Interviewer: What surface of the target does this nanobody cover?

Designer: A group of strands on a Burkholderia adhesin, together with the neighbouring loops. The binder's CDR2 lies across the strands, while its framework and part of CDR3 meet a long loop.

Interviewer: The target sequence is: MSKTIFGDADNDHVTLNTATTIGLRSAYADFEKSEQDINNFEVSIYERKASNGEGVDGKDVIGVSFTAKLIPGMKGLGNANRLGKSINYVISPENGEILAIYLAR

The starting binder is: EVQLVESGGGVVQPGRSLRLSCAASGFTISDYEMHWVRQAPGKGLEWIGNINIFGSTDYNPSLKSLVTISRDDSTNTLYLQMNSLRAEDTAIYYCARQDQSYGDFDYWGKGTLVTVSS

Structure prediction before any mutation:
């Protein structure tokens, strides 16, 4: 189930726990090393529960994705259709540590 | 051995819906970004959309209102739901795995043929 930046109905905000906040900071610091223009990306945060079959290696994780926007009128495949190279971060829900980095090149 | 096997194709009438399956073996499907691609007769490959490791989907804007990609991690299976099928949707439909290092599609299924004919 997707959430908006403002959450469900009647909310104009979202609340992030400490691990998610630390993880977002760490993910963005790593993303900056790619020297890509953040304006060409959307950043998404995911809560993935192993109990729902959504975890990574059977464990709960926080996901942080920097997803490159699609190029209008595209005709290619993969990264050729995007304004950059997406990067996915798997974050520990316990302490916000980056557990894995996946590149959609 | 990595394998991707598409199924669910066939002949369907315009306006109908069809769900294609892609059974993955030799790897865990949620560890990779997975894609659907099609090739109409005499045409090049056309990207339909993808699902990332976190389950989020992106679609070719020209197809976005007609297709839905989903994944069932417990059965290691990728799905493509197609609605309101048209004659121009006649194609071979492939699932493909995106390589985590170079971003190319490193494994493809053999495809399943969908023919939309009245």

How should I read the outcomes?

Designer: Structures and outcomes alike are computed predictions about the interface, not measurements. Each round modifies the best design so far, called the reference. Numbering runs sequentially along each chain, without an antibody scheme.

Interviewer: We begin with S56G and Y102S. Binder Ser56 packs against and hydrogen-bonds to target Tyr46, while binder Tyr102 has no stable contact. Are these substitutions tolerated?

Designer: Yes, predicted affinity even improves, and this becomes the reference. Gly56 only grazes target Tyr46, Ser102 grazes target Arg105, and binder Phe54 gains packing against target Tyr89. Glycine may let CDR2 settle better, but neither substitution can be credited alone.

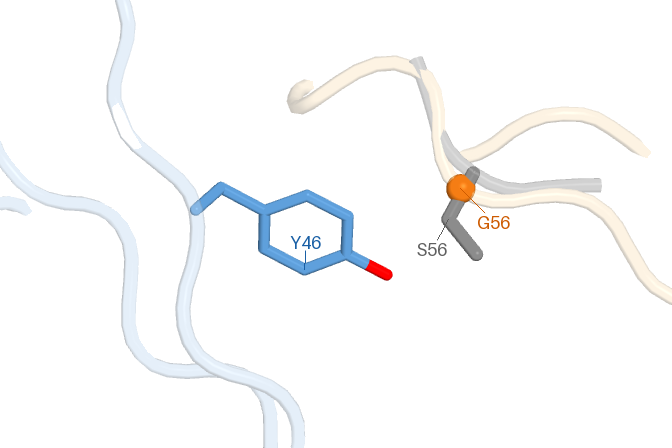
S56G beside target Tyr46, with the old side chain gray, the new residue orange and target residues blue. Throughout, dashed lines are the polar contacts of just the one model drawn; the discussion ignores those that don't recur across predictions.

Interviewer: Binder Phe54 nestles among target Tyr46, Arg48, Gly63, Ser65, Asn88, Tyr89 and Val90, its backbone hydrogen-bonding to Arg48. Binder Ser101 has no lasting contact. Do F54D and S101T improve affinity?

Designer: No, predicted affinity drops sharply, and no reliable pose emerges. A small, charged aspartate probably suits the ring's site poorly, though S101T could contribute.

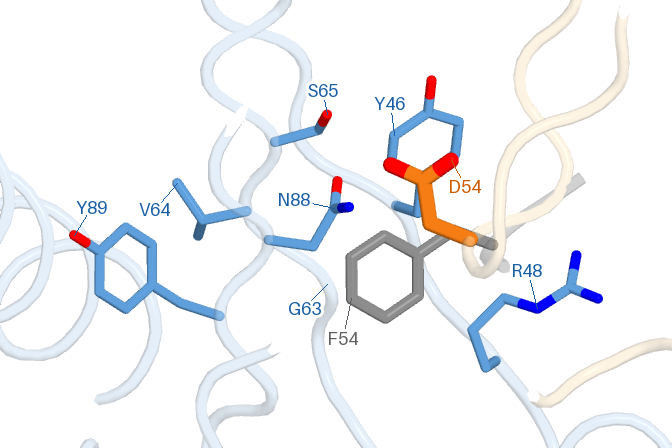
F54D overlaid on the reference pose, near target Tyr46, Arg48 and Asn88.

Interviewer: Binder Gln98 and Gly103 both skim target Asn79, and Gly103 also skims Arg105. With Q98L and G103A, is the binder less sticky?

Designer: No, it is predicted to be stickier, and both substitutions join the reference. Leu98 packs against target Ala104 and Arg105, while Ala103 makes only glancing contacts. Binder Glu33 now hydrogen-bonds to the backbone of target Arg105, and binder Gln100 pairs backbones with target Leu103. Binder Asn50 loses its bond to target Arg82, and Phe54 its Tyr89 packing. The added nonpolar surface plausibly helps seat the end of the target chain.

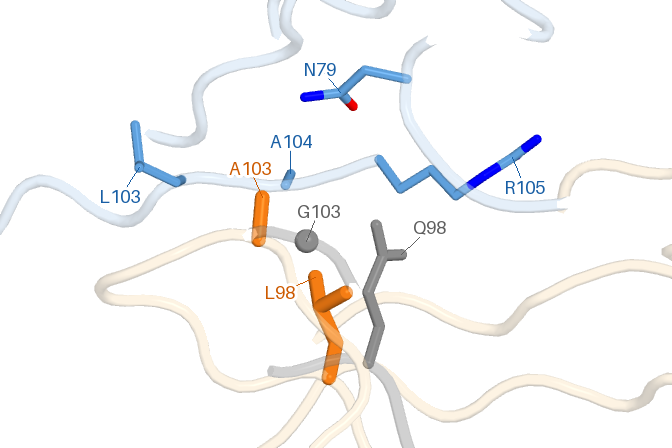
Q98L and G103A with target Asn79, Leu103, Ala104 and Arg105.

Interviewer: Binder Phe54 sits on the strands, and binder Asp58 forms a salt bridge with target Arg82. Are F54Y and D58R tolerated without loss of affinity?

Designer: No, the predicted loss is large, with no dependable pose. Arginine would face another positive charge, and tyrosine's hydroxyl may crowd the ring's site. Either could be responsible.

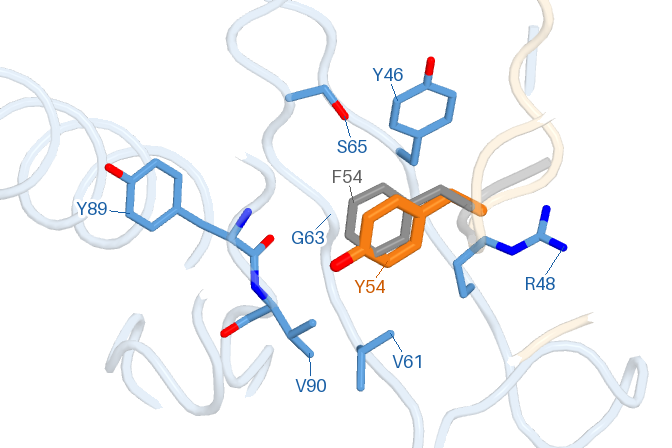
F54Y overlaid on the reference pose, near target Tyr46, Gly63 and Val90.

Interviewer: Binder Tyr59 brushes target Leu70. Binder Gln100 rests on target Tyr102 and pairs with Leu103. Do Y59S and Q100L improve affinity?

Designer: No, computed affinity is about steady, so the reference stays. Both new residues keep the old contacts. Leucine can probably stand in because the hydrogen bond uses the backbone and needs no side-chain amide.

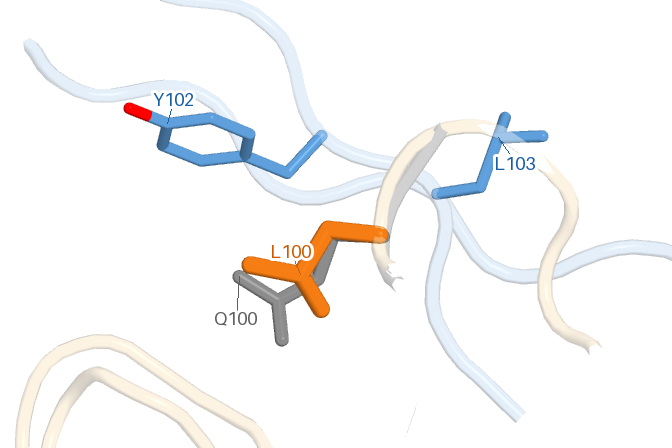
Q100L with target Tyr102 and Leu103.

Interviewer: Binder Glu33 lies against target Ala104 and bonds to the Arg105 backbone, beside Gln100's pairing with target Leu103. Do E33L and Q100Y make the binder less sticky?

Designer: Yes, far less sticky in the prediction. Leu33 touches target Arg105, and Tyr100 touches target Leu103 and Ala104, but both hydrogen bonds disappear. So does one from binder Asn52 to target Tyr46. Packing apparently cannot replace them.

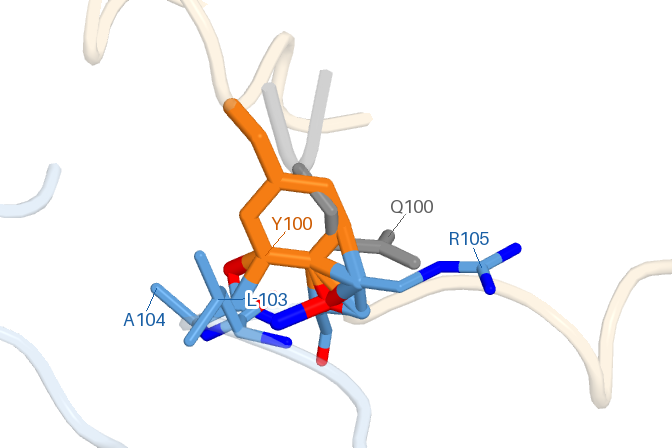
Q100Y near target Leu103, Ala104 and Arg105, with the old binder overlaid on the new pose.

Interviewer: Binder His35 leans on target Arg105, and binder Gly55 grazes target Arg48. Are H35D and G55W tolerated?

Designer: No, modelled affinity is lost. Trp55 reaches target Arg48 and Glu54, and new contacts form elsewhere, but Asp35 has no steady partner. Binder Phe54 also loses its backbone bond, and Glu33 its packing. Those losses seem to outweigh the gains.

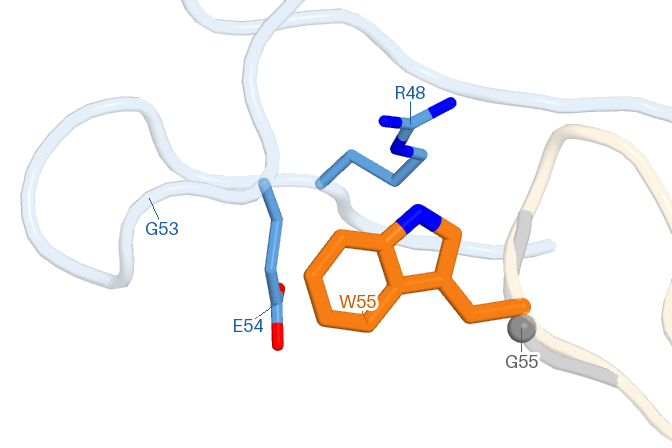
G55W with target Arg48, Gly53 and Glu54.

Interviewer: Binder Leu98 and Gln100 together cover target Tyr102 through Arg105. Tell me whether L98R with Q100Y improves affinity.

Designer: No, predicted affinity drops. Arg98 packs against target Arg105 and bonds to its backbone, while binder Glu33 loses its own bond there. Tyr100 makes only light contact, without the backbone pairing. The larger side chains may displace the existing arrangement.

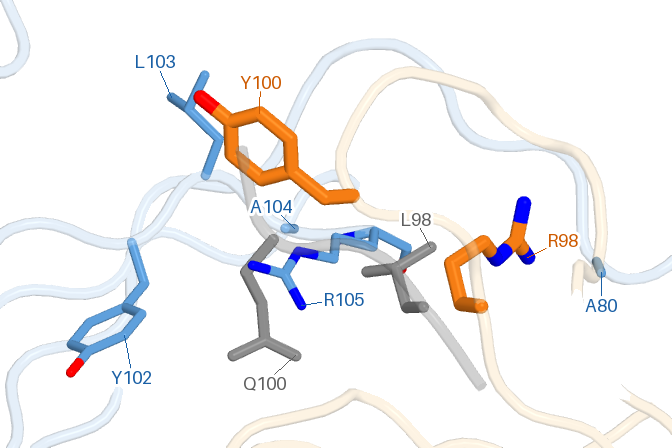
L98R and Q100Y with target Tyr102, Leu103, Ala104 and Arg105.

Interviewer: Binder Phe54 is closely surrounded on the strands, whereas binder Ala103 just skims target Asn79, Leu103 and Ala104. With F54Y and A103I, is the binder less sticky?

Designer: Yes, it is expected to be much less sticky, and its placement is uncertain. Tyrosine now fares badly with Asp58 intact, which casts suspicion on the hydroxyl, although the bulkier isoleucine could also interfere.

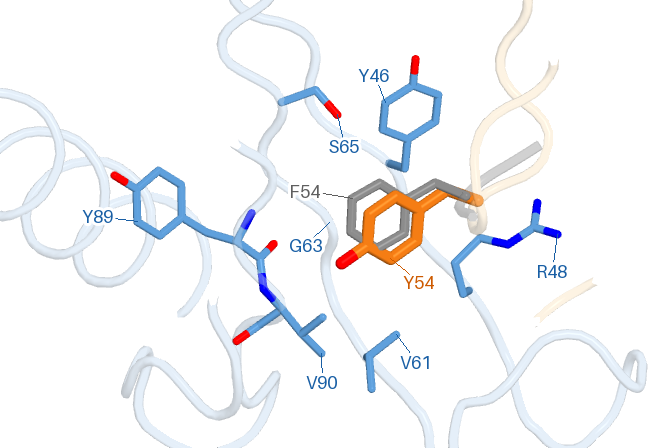
F54Y overlaid on the reference pose, among target Arg48, Gly63 and Val90.

Interviewer: Binder Glu33 holds target Ala104 and Arg105, and binder Ser102 brushes target Leu103. Are E33S and S102Y tolerated?

Designer: No, predicted affinity falls steeply. Ser33 keeps the hydrogen bond but loses the Ala104 packing, and the restored tyrosine merely grazes target Lys85. Binder Asp58 switches from target Arg82 to Arg105, which binder Asn50 also engages. Shortening residue 33 may permit a less favorable arrangement around that arginine.

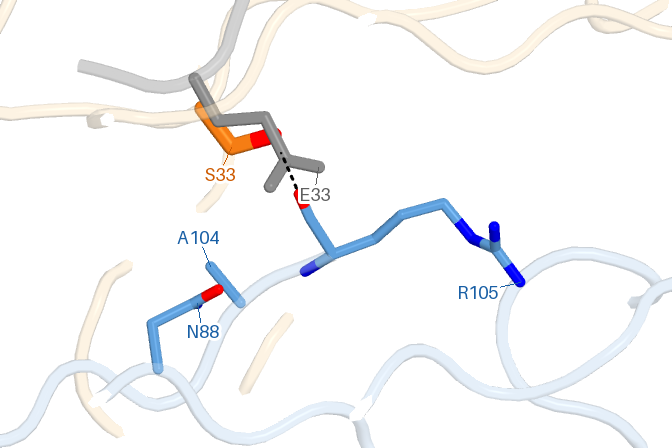
E33S with target Asn88, Ala104 and Arg105.

Interviewer: E33V replaces that same contact with target Ala104 and Arg105, and G55V replaces the glycine grazing target Arg48. Does affinity improve?

Designer: No, computed affinity drops a long way. Val33 has no lasting contact, Val55 still only grazes Arg48, and binder Gln100 loses its backbone pairing. Valine is probably too short and nonpolar to do glutamate's job, and it may also strain CDR2.

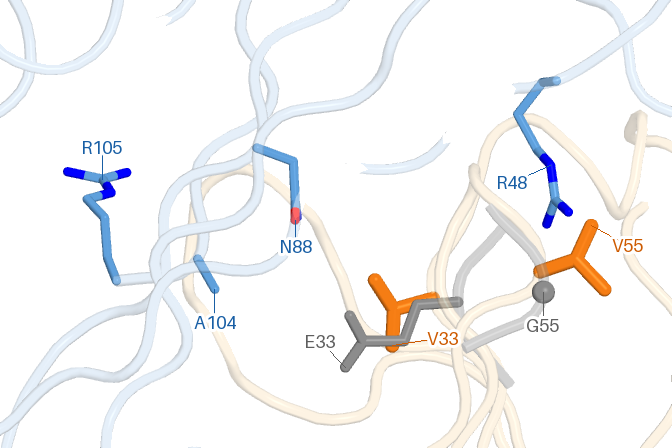
E33V and G55V with target Arg48, Ala104 and Arg105.

Interviewer: E33W and D58W replace the binder's acidic partners for target Arg105 and Arg82, respectively. Does it become less sticky?

Designer: Yes, far less by prediction, with no trustworthy pose to inspect. Tryptophan cannot supply the salt bridge, and two large rings may be hard to accommodate.

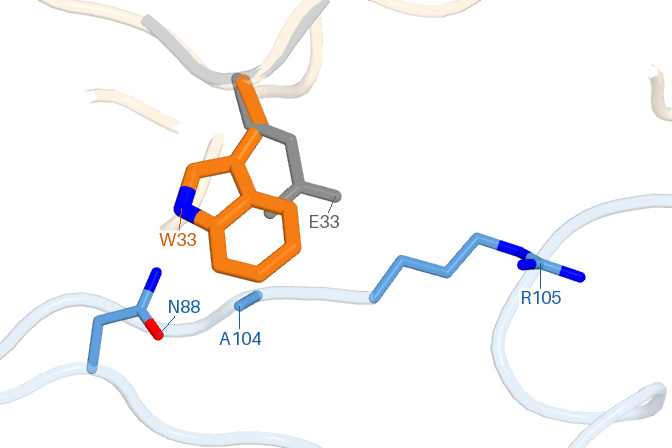
E33W overlaid on the reference pose, near target Asn88, Ala104 and Arg105.

Interviewer: Binder Asn52 hydrogen-bonds to target Tyr46, while binder Asp99 has no regular target partner. Are N52K and D99G tolerated?

Designer: No, much of the predicted affinity is lost, and the binder cannot be placed reliably. Lysine may be too long for asparagine's spot, or glycine may loosen CDR3.

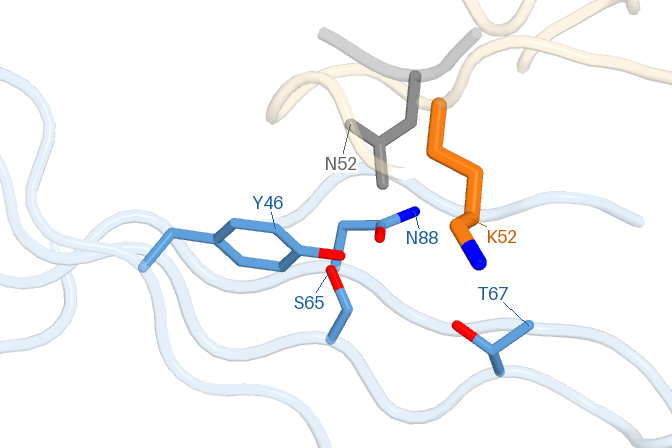
N52K with target Tyr46, Ser65, Thr67 and Asn88.

Interviewer: N52V and D58V change the binder's polar partners for target Tyr46 and Arg82. Do they improve affinity?

Designer: No, modelled affinity drops greatly. Val52 hardly reaches Tyr46, and Val58 rests on target Leu70 instead. Binder Phe54 regains target Tyr89, but that seems poor compensation for a hydrogen bond and a salt bridge.

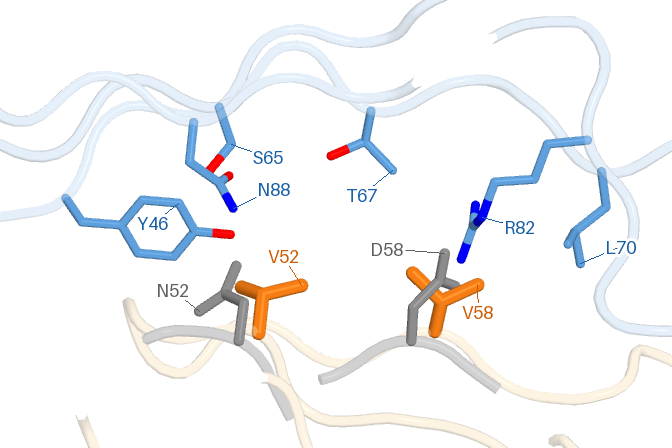
N52V and D58V with target Tyr46, Leu70 and Arg82.

Interviewer: Binder Glu33 and Gln100 bond to the target backbone at Arg105 and Leu103. With E33S and Q100Y, is the binder less sticky?

Designer: Yes, it is predicted to be less sticky. Tyr100 spreads over target Tyr102, Leu103 and Ala104 without pairing backbones. Ser33 keeps its bond, but binder Asp58 again trades target Arg82 for Arg105. Both E33S rounds show that switch, suggesting serine prompts it. The contacts don't clearly explain why this loss is smaller.

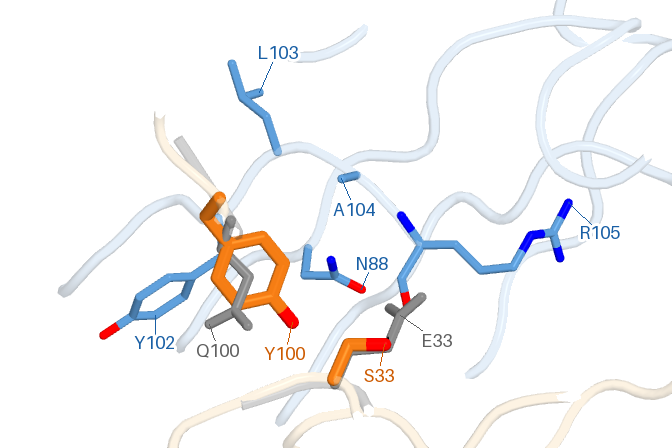
E33S and Q100Y with target Tyr102, Leu103, Ala104 and Arg105.

Interviewer: Binder Gln100 lies along target Tyr102 and Leu103, and binder Phe105 presses against target Leu77. Are Q100S and F105D tolerated?

Designer: No, predicted affinity falls, and the pose shifts. Ser100 meets target Asn79, Asp105 finds no stable partner, and binder Glu33 loses its hold. Putting a charge beside the nonpolar Leu77 may unseat the binder, though the lost backbone pairing could matter too.

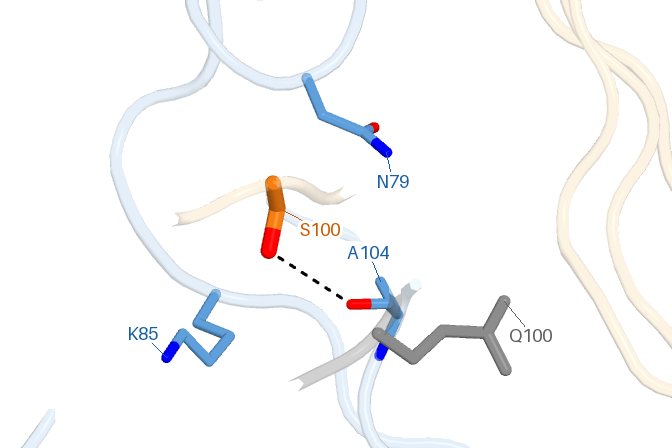
Q100S near target Asn79, Lys85 and Ala104, with the old binder overlaid on the new pose.

Interviewer: Binder Ile53 touches target Tyr102, next to Phe54's site on the strands. Do I53V and F54Y improve affinity?

Designer: No, expected affinity drops sharply, without a credible pose. Every F54Y variant shares this result, even with this modest companion. That suggests the site cannot accommodate the hydroxyl, although F54Y never appears alone.

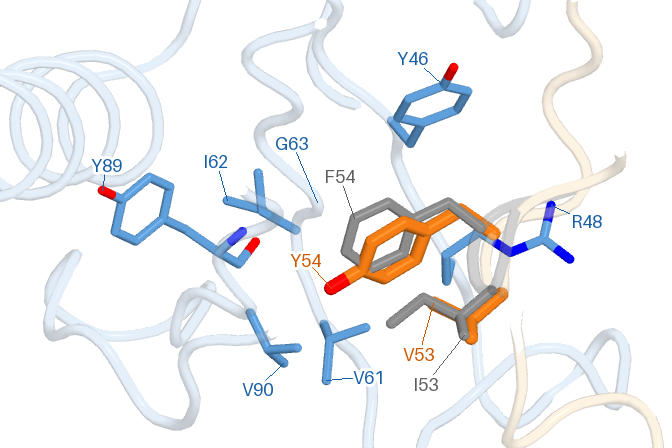
I53V and F54Y overlaid on the reference pose, near target Tyr46, Arg48 and Val90.

Interviewer: Which design comes out best overall?

Designer: The reference from the third round, carrying S56G, Q98L, Y102S and G103A. It is predicted to bind far better than the start, with a confidently modelled interface.

Its sequence is: EVQLVESGGGVVQPGRSLRLSCAASGFTISDYEMHWVRQAPGKGLEWIGNINIFGGTDYNPSLKSLVTISRDDSTNTLYLQMNSLRAEDTAIYYCARLDQSSADFDYWGKGTLVTVSS

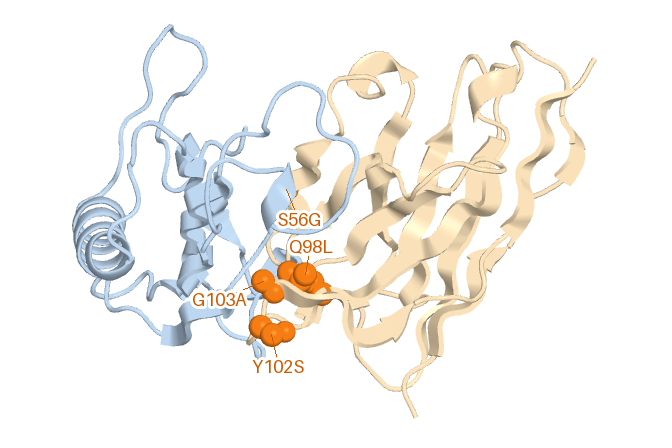
The final complex, with the target pale blue, the binder pale orange and side chains that differ from the start as orange spheres.

Interviewer: What does this target want from a binder?

Designer: The substitutions come in pairs, so preferences at single positions are inferences. On the strands, the predictions favor phenylalanine at binder position 54, among target Tyr46, Arg48, Gly63, Asn88 and Val90. They favor polar partners on either side of it: binder Asn52 for target Tyr46 and binder Asp58 for target Arg82.

At the end of the target chain, they favor binder Glu33, His35 and a nonpolar Leu98. Position 100 should preserve the backbone pairing with target Leu103, as glutamine and leucine both do. Target Leu77 sits against nonpolar binder residues Val37, Leu45, Phe105 and Trp108, and small residues suit binder positions 56, 102 and 103.

The predictions disfavor variants with tyrosine or aspartate at 54, tyrosine or serine at 100, larger residues at 55, a charge at 98 or 105, or any of the tried replacements for Glu33, Asn52 and Asp58. New packing tends not to pay when it costs the existing hydrogen bonds or the salt bridge.